Mutating a nanobody against thioredoxin-dependent peroxiredoxin

Target, thioredoxin-dependent peroxiredoxin: MDTLEGEAAPEFTIKLEDGTVASSSSYIGKKNIVLYFYPKDDTPGCTREAEGFRDAHAEFARLDTIIVGVSGDGASSHANFRKKYQLPFELISDEDSSLSKLYGTWVEKHMFSKSYMGIERSTFLIDKHGKIRKIWRKVKVDGHVDAVLDAAKSLENETV

Starting nanobody: QVQLQESGGGLVQAGGSLRLSCAASGRSLSLYAMGWFRQAPGKEREFVAAVSKSGGSTYYADSVKGRFTISRDNAKNTVFLQMNSLKPEDTAVYYCAGDEIGDGGLDDEDDLYWGKGTQVTVSS

The predicted pose of the binder on its target:
């Protein structure tokens, strides 16, 4: 059972293009946020996911929705990843895993008899009140961006 | 990024043997845990065997234990699957896969680097 659904999203910060730092709380009343967690820059699935969000970026923007990605890679890796694939959204460097732990995406991964800790591919849709409205965990990339876009559209259609 | 090409498939009688090879180019295989998967017609792709980045650990699906052996030769940038005592149910397209993430686990198929596959057909 996902205890974060319906709760206030744990606060995070985003480094903007102009060098300033924005708190996630500064978007309350202004934007929905798609916060997605992915294992590693420039791997096949992570690239397809980022390209999917890139290709749908204008549709999200029309829904007053920003996209923010999170991985444990450093700022230099993220800069290269954004440049290589022309990603129009920000990537948070979660090198100490603190944000991933807050969102419950820092999990034990299994290979046969071996385990290690890592980021589980996940997505959180945060509404304009800063509340987590939908959570996808253990994400399969195919069809995922469309599902997130559909959920964002559903938020737009809510009357209350 | 790494590119993987399988070879060594073909038609073999039940009880026979085949050795599959997976040649890597573009990057060193030492960066990857490596594995073999297979897909029979009308079925989902399934795990067959894996070997750790170091080569120190190997893992096998229950259906192939004792019959199949995975190995790697980093000097030749190649992974092998020796298949002995083949059965008709081993008929499938066999795919080589590489996993760069974490300590290597082959646990997220979306992030694996995949070869193009080689057909193995075991006649009764």
């Amino acid at each position: 059972m996902d205890t974060l659904e319906g709760e206030a999203a744990p606060e995070f910060t985003i480094k903007l293009e102009d060098g300033t730092v924005a708190s996630s709380s500064s978007y309350i009343g202004k934007k929905n946020i798609v916060l997605y967690f992915y294992p590693k820059d420039d791997t096949p699935g992570c690239t397809r996911e980022a390209e999917g969000f890139r290709d749908a970026h204008a549709e999200f923007a029309r829904l007053d929705t920003i996209i923010v990605g999170v991985s444990g890679d450093g700022a230099s890796s993220h800069a290269n990843f954004r440049k290589k694939y022309q990603l129009p959204f920000e990537l948070i460097s979660d090198e100490d895993s603190s944000l991933s732990k807050l969102y419950g995406t820092w999990v034990e991964k299994h290979m046969f008899s071996k385990s290690y800790m890592g980021i589980e591919r996940s997505t959180f849709l945060i509404d304009k009140h800063g509340k987590i409205r939908k959570i996808w965990r253990k994400v399969k990339v195919d069809g995922h961006v469309d599902a997130v876009l559909d959920a964002a559209k559903s938020l737009e259609n809510e009357t209350v | 990024q790494v590119q993987l090409q399988e070879s060594g498939g073909g038609l073999v009688q039940a009880g026979g043997s085949l050795r599959l090879s997976c040649a890597a180019s573009g990057r060193s295989l030492s960066l990857y845990a490596m594995g073999w998967f297979r897909q029979a017609p009308g079925k989902e792709r399934e795990f067959v065997a894996a070997v750790s980045k170091s080569g120190g650990s190997t893992y096998y699906a229950d259906s192939v234990k004792g019959r199949f052996t995975i190995s790697r030769d980093n000097a030749k940038n190649t992974v092998f699957l020796q298949m002995n005592s083949l059965k008709p149910e081993d008929t499938a397209v066999y795919y080589c896969a590489g996993d760069e993430i974490g300590d290597g686990g082959l646990d997220d198929e979306d992030d694996l680097y995949w070869g193009k596959g080689t057909q193995v057909t075991v006649s009764s």

The site spans the target's Pro39 to Arg48, Met111 to Tyr116, Arg121 and Val139 to Val141. The binder meets it mainly through CDR3, while its framework Phe47 and CDR2 Ala50 and Tyr59 lie against target Phe112. Numbering is sequential along each chain.

Every structure and binding effect here is computed, not measured. Each mutant is made from, and compared with, the best design so far, called the template. Mutations are in the binder's CDR3 unless noted.

1. Binder Gly102 grazes target Tyr116, and binder Tyr113 rests on target Pro44. True or false: p.Gly102Pro/p.Tyr113Ile would cost some binding. Prediction: true, binding is lost. No reliable complex emerges. Proline may constrain the loop, or isoleucine may cover Pro44 less well than a flat ring.

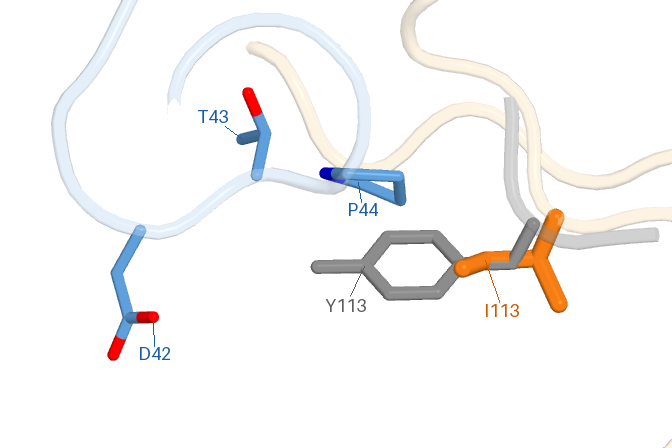
Position of p.Tyr113Ile beside target Asp42, Thr43 and Pro44, with old side chains gray, new ones orange and target residues blue. In every panel, a dashed line is a polar contact in that particular model; the description keeps to bonds found in a majority of the models.

2. Binder Gly102 and Asp107 both skim target Tyr116, and Asp107 also brushes target Lys109 and His110. Could you check whether p.Gly102Val/p.Asp107Asn gives the target a stronger partner? Prediction: no, an equivalent one, so the template stays. Val102 settles against target Met111 and Tyr116 and Asn107 remains peripheral, but binder Ile101 loses target Pro39. Gain and loss may cancel.

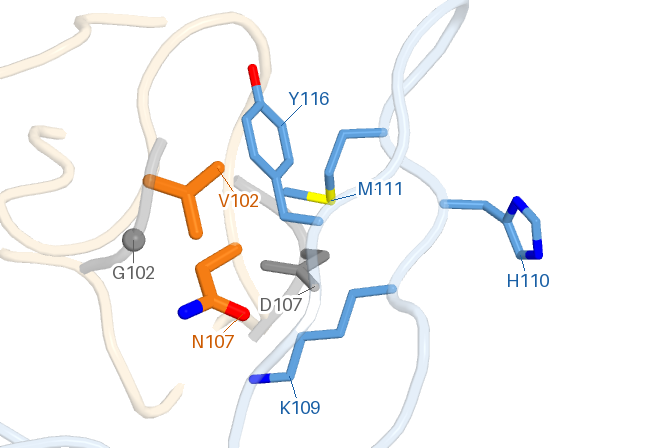
Positions of p.Gly102Val/p.Asp107Asn with target Lys109, His110, Met111 and Tyr116.

3. Binder Gly104 brushes target Met111. Binder Asp110 forms a salt bridge with target Arg48, hydrogen-bonds to the backbone of target Gly45 and Val141, and leans on Val141. Would p.Gly104Leu/p.Asp110Ser bind less well than the template? Prediction: yes, far less well, with no dependable placement. Serine is short and uncharged, so losing the salt bridge is a likely cause, though Leu104 may contribute.

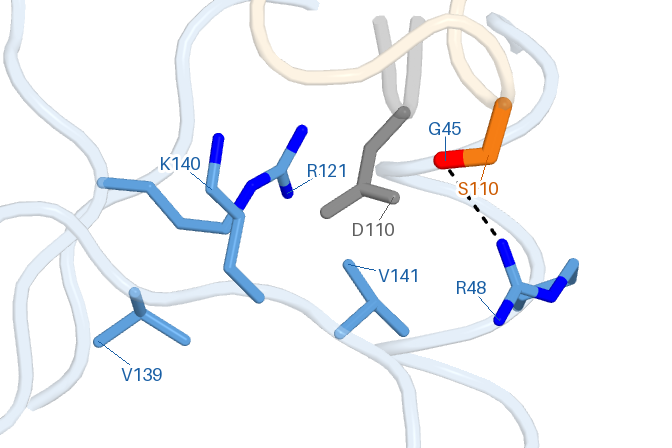
Position of p.Asp110Ser with target Gly45, Arg48, Arg121 and Val141.

4. Binder Ile101 sits against target Pro39 and Lys40, while binder Gly105 skims target Met111 and Phe112. Does p.Ile101Gly/p.Gly105Ser retain, exceed or fall short of the template's binding? Prediction: it falls far short. The model finds no convincing complex, perhaps because glycine leaves nothing to cover the proline ring and the lysine's hydrocarbon stem.

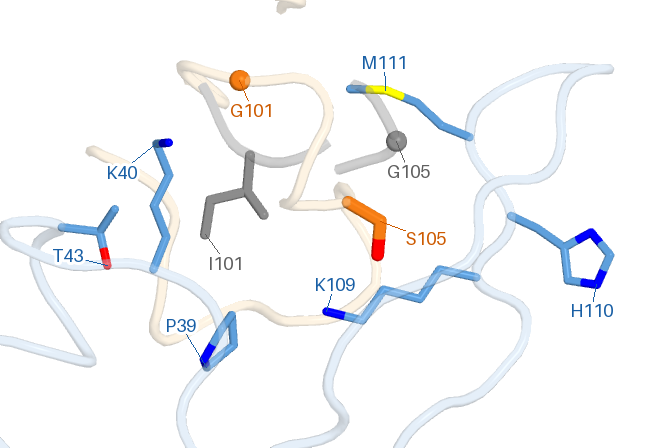
Positions of p.Ile101Gly/p.Gly105Ser with target Pro39, Lys40 and Met111.

5. Take the same binder residues, Ile101 on target Pro39 and Lys40, and Gly105 near target Met111 and Phe112. Up, down or flat: how does p.Ile101Lys/p.Gly105Lys affect binding? Prediction: sharply down, again without a trustworthy complex. Lys101 would put positive charge beside target Lys40. Both this mutant and the previous one also remove Gly105, whose flexibility could matter.

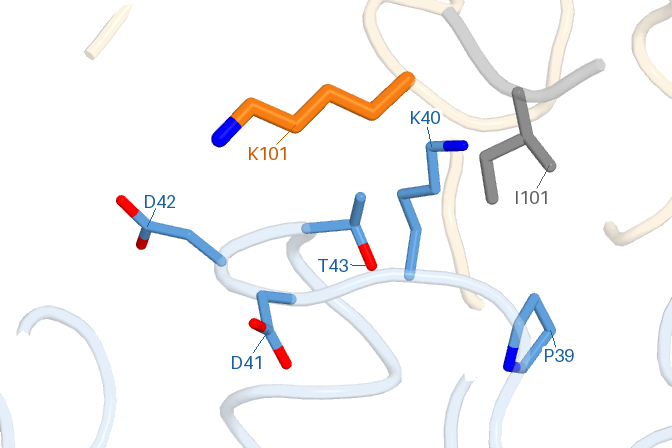
Position of p.Ile101Lys with target Pro39, Lys40 and Asp42.

6. Binder Asp108 just reaches target Arg121, and binder Tyr113 covers target Pro44. True or false: p.Asp108Ala/p.Tyr113Lys would weaken binding. Prediction: true, and greatly. The binder has no clear placement. As in mutant 1, the ring over Pro44 is gone; trading an acid for a base across these two positions may also suit this basic site poorly.

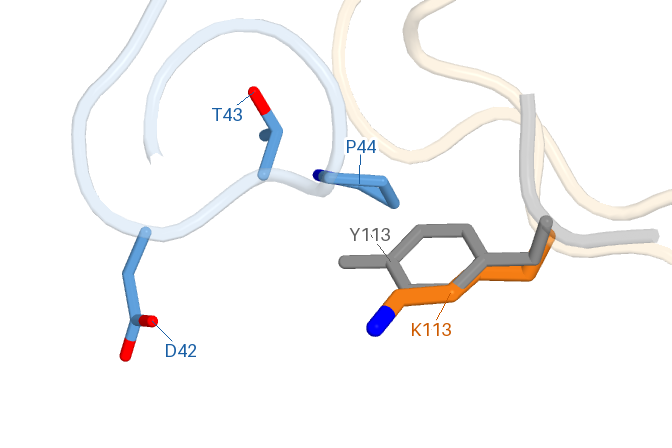
Position of p.Tyr113Lys with target Asp42, Thr43 and Pro44.

7. Binder Tyr59, in CDR2, lies against target Phe112, and binder Asp111 forms a salt bridge with target Arg121. Does p.Tyr59Met/p.Asp111Trp make a stronger partner? Prediction: no, a weaker one. Met59 meets target Met111 and Phe112, but Trp111 finds no stable partner and the binder shifts. Its Ser52 and Ser57 reach target Phe112 and its Asp103 reaches target Met111, while its Phe47, Ile101 and Asp110 lose their links to target Phe112, Pro39 and Gly45, respectively. The salt bridge may have helped hold the original orientation.

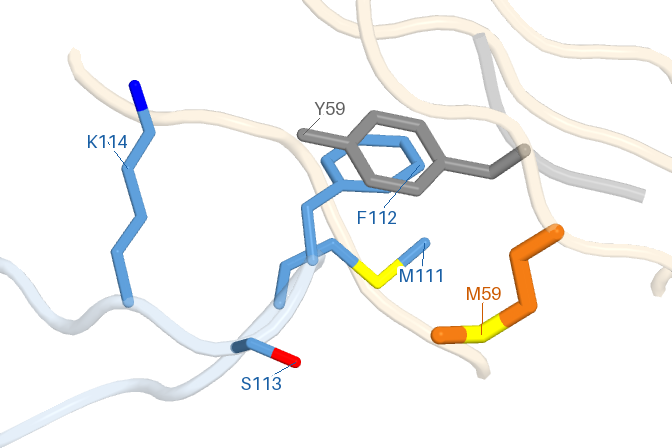
Position of p.Tyr59Met with target Met111, Phe112 and Lys114.

8. Binder Asp108 grazes target Arg121, while binder Asp110 holds target Gly45, Arg48 and Val141. Would p.Asp108Glu/p.Asp110Glu bind less well? Prediction: no, it would bind better, and it becomes the template. Glu108 forms a salt bridge with target Lys140. Glu110 keeps the earlier contacts, adds a salt bridge to target Arg121 and lies against Lys140. An extra methylene apparently brings each charge within reach of more of the basic patch, though neither mutation is tested alone.

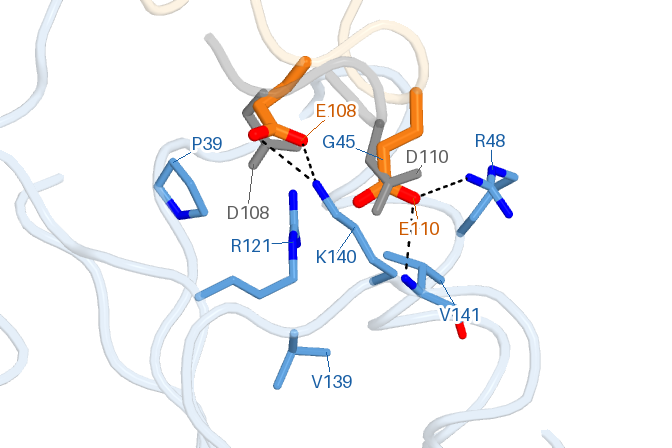
Positions of p.Asp108Glu/p.Asp110Glu with target Gly45, Arg48, Arg121, Lys140 and Val141.

9. Binder Glu110 now bridges target Arg48 and Arg121, and binder Asp111 also pairs with Arg121. Does p.Glu110Tyr/p.Asp111Tyr retain, exceed or fall short of the template's binding? Prediction: it falls short by a wide margin. No credible complex forms, probably because bulky neutral rings cannot replace acids among these arginines.

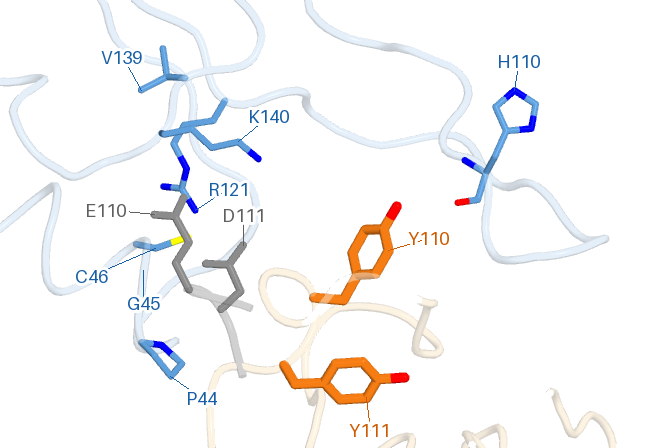
The p.Glu110Tyr/p.Asp111Tyr mutant laid onto the template's position, with target Gly45, Arg121 and Lys140.

10. Binder Ile101 contacts target Pro39, Lys40 and Thr43 in this template, and binder Glu108 pairs with target Lys140. Does p.Ile101Gly/p.Glu108Asp send binding up, down or leave it flat? Prediction: far down, with the binder's position unresolved. The starting design docks with Asp108, so suspicion falls mainly on Gly101, shared with mutant 4.

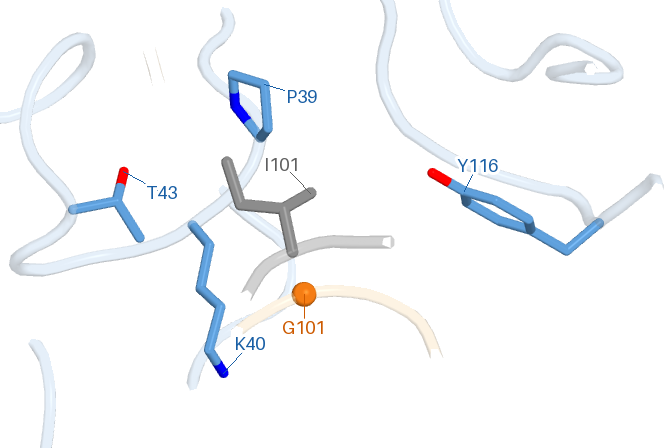
Position of p.Ile101Gly with target Pro39, Lys40 and Thr43.

11. Binder Gly102 skims target Met111 and Tyr116. Binder Tyr113 rests on target Pro44 and here hydrogen-bonds to the backbone of target Asp42. True or false: p.Gly102Ser/p.Tyr113Phe would cost some binding. Prediction: false, it gains binding and becomes the template. Ser102 meets target Tyr116, and Phe113 covers Thr43 and Pro44 without the hydrogen bond. Alongside mutants 1 and 6, this suggests the ring matters more than its hydroxyl, although Ser102 may supply the gain.

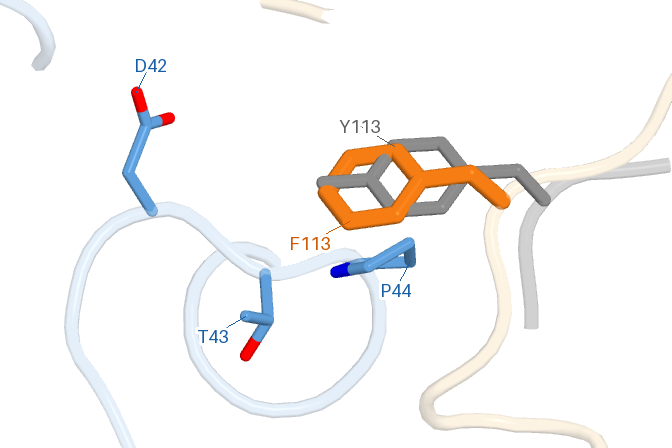
Position of p.Tyr113Phe with target Asp42, Thr43 and Pro44.

12. Binder Gly104 lightly brushes target Met111 and Phe112, and binder Asp107 grazes target His110. Can you tell whether p.Gly104Ile/p.Asp107Gly gives a stronger partner? Prediction: yes, a stronger one, and it is the new template. Ile104 nestles against target Met111, Lys114, Ser115 and Tyr116, while Gly107 only skims Met111. Burying this strand surface plausibly helps, and glycine may let the loop adjust. The result also hints that Ser110, more than bulk at 104, troubled mutant 3.

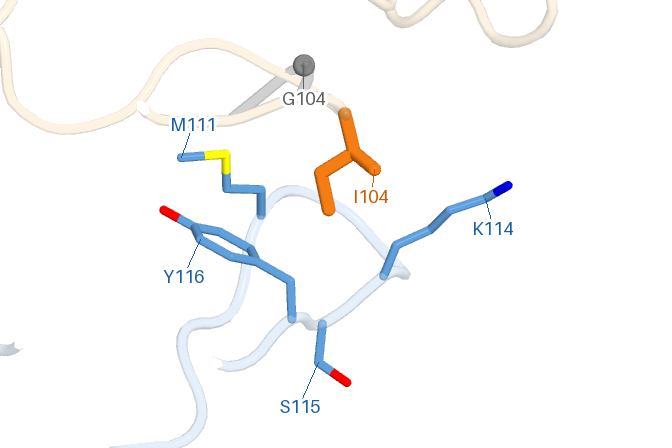
Position of p.Gly104Ile with target Met111, Lys114, Ser115 and Tyr116.

13. Binder Leu106 makes slight contact with target Met111 and Phe112, and binder Leu112 with target Pro44. Would p.Leu106His/p.Leu112Phe bind less well? Prediction: yes, less well. His106 lies against target Phe112 and the binder's new Phe112 still only grazes Pro44, but binder Ile104 loses target Tyr116. The loop may have rearranged at the expense of a more useful contact.

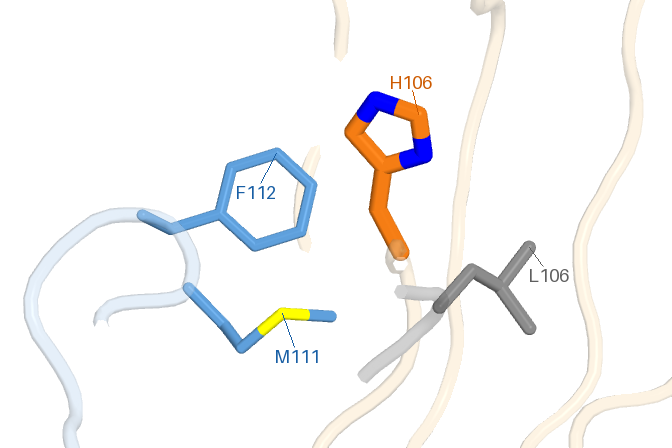
Position of p.Leu106His with target Met111 and Phe112.

14. Binder Asp99 and Leu106 both skim target Met111, and Leu106 also brushes target Phe112. Does p.Asp99Phe/p.Leu106Met retain, exceed or fall short of the template's binding? Prediction: it falls far short, yielding no reliable complex. Such faint contacts do not explain the loss; a ring at the base of CDR3 might disturb the loop's shape.

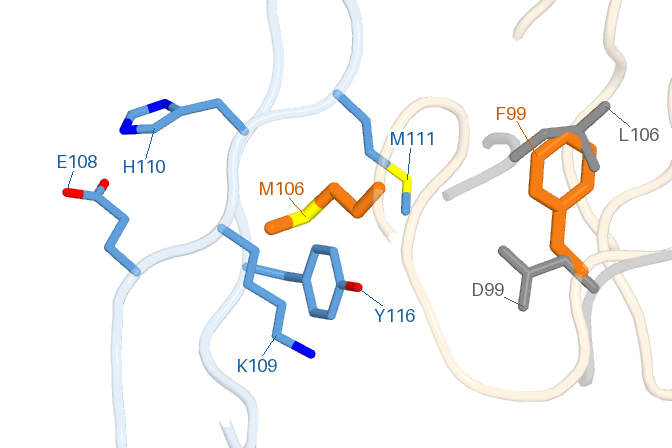
The p.Asp99Phe/p.Leu106Met mutant laid onto the template's position, with target His110, Met111 and Tyr116.

15. Binder Leu106 and Gly107 sit at the edge of target Met111, with Leu106 also near target Phe112. Up, down or flat for p.Leu106Gly/p.Gly107Pro? Prediction: down. Pro107 presses on Met111 and Gly106 only grazes it, while binder Ile104 loses target Tyr116, as in mutant 13. Leu106 may support the loop's shape, though it is never changed alone.

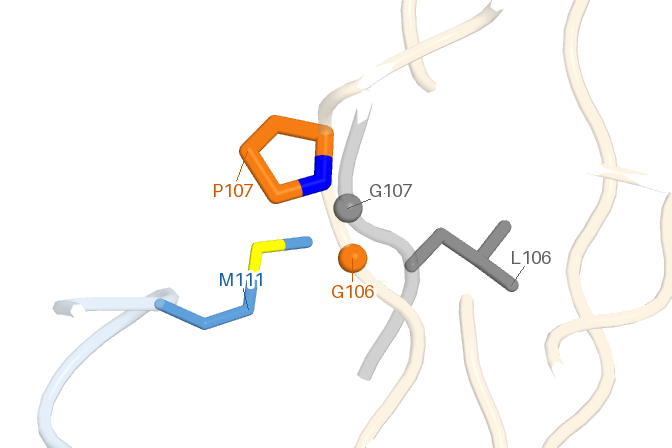
Positions of p.Leu106Gly/p.Gly107Pro with target Met111.

The best design overall is mutant 12, carrying p.Gly102Ser/p.Gly104Ile/p.Asp107Gly/p.Asp108Glu/p.Asp110Glu/p.Tyr113Phe. Its interface is modelled with confidence, and it is predicted to bind far better than the start.

Final nanobody: QVQLQESGGGLVQAGGSLRLSCAASGRSLSLYAMGWFRQAPGKEREFVAAVSKSGGSTYYADSVKGRFTISRDNAKNTVFLQMNSLKPEDTAVYYCAGDEISDIGLGEEEDLFWGKGTQVTVSS

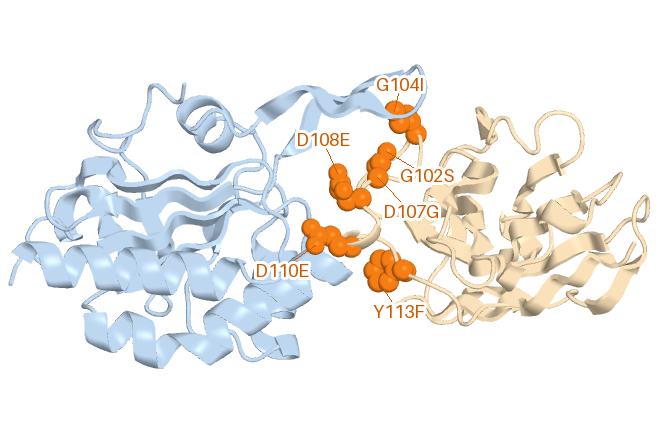
The final complex, with the target pale blue, the binder pale orange and side chains that differ from the start as orange spheres.

The predictions favor acids facing the target's Arg48, Arg121 and Lys140: glutamates at binder positions 108 and 110, and aspartate at 111. They also favor nonpolar cover, with binder Ile101 on target Pro39 and Lys40, an aromatic ring at binder 113 over target Thr43 and Pro44, and binder Ile104, beside a small Ser102, on the target's Met111 to Tyr116 surface. Binder Phe47, Ala50 and Tyr59 stay around target Phe112.

They disfavor neutral replacements for the acids at 110 and 111, glycine or lysine at 101, loss of the ring at 113, and loop changes that pull Ile104 off target Tyr116. Mutants replacing Asp99, Gly105 or Leu106 also fare worse despite those residues' faint contacts. Because every mutant carries two mutations, these preferences for single positions remain inferences.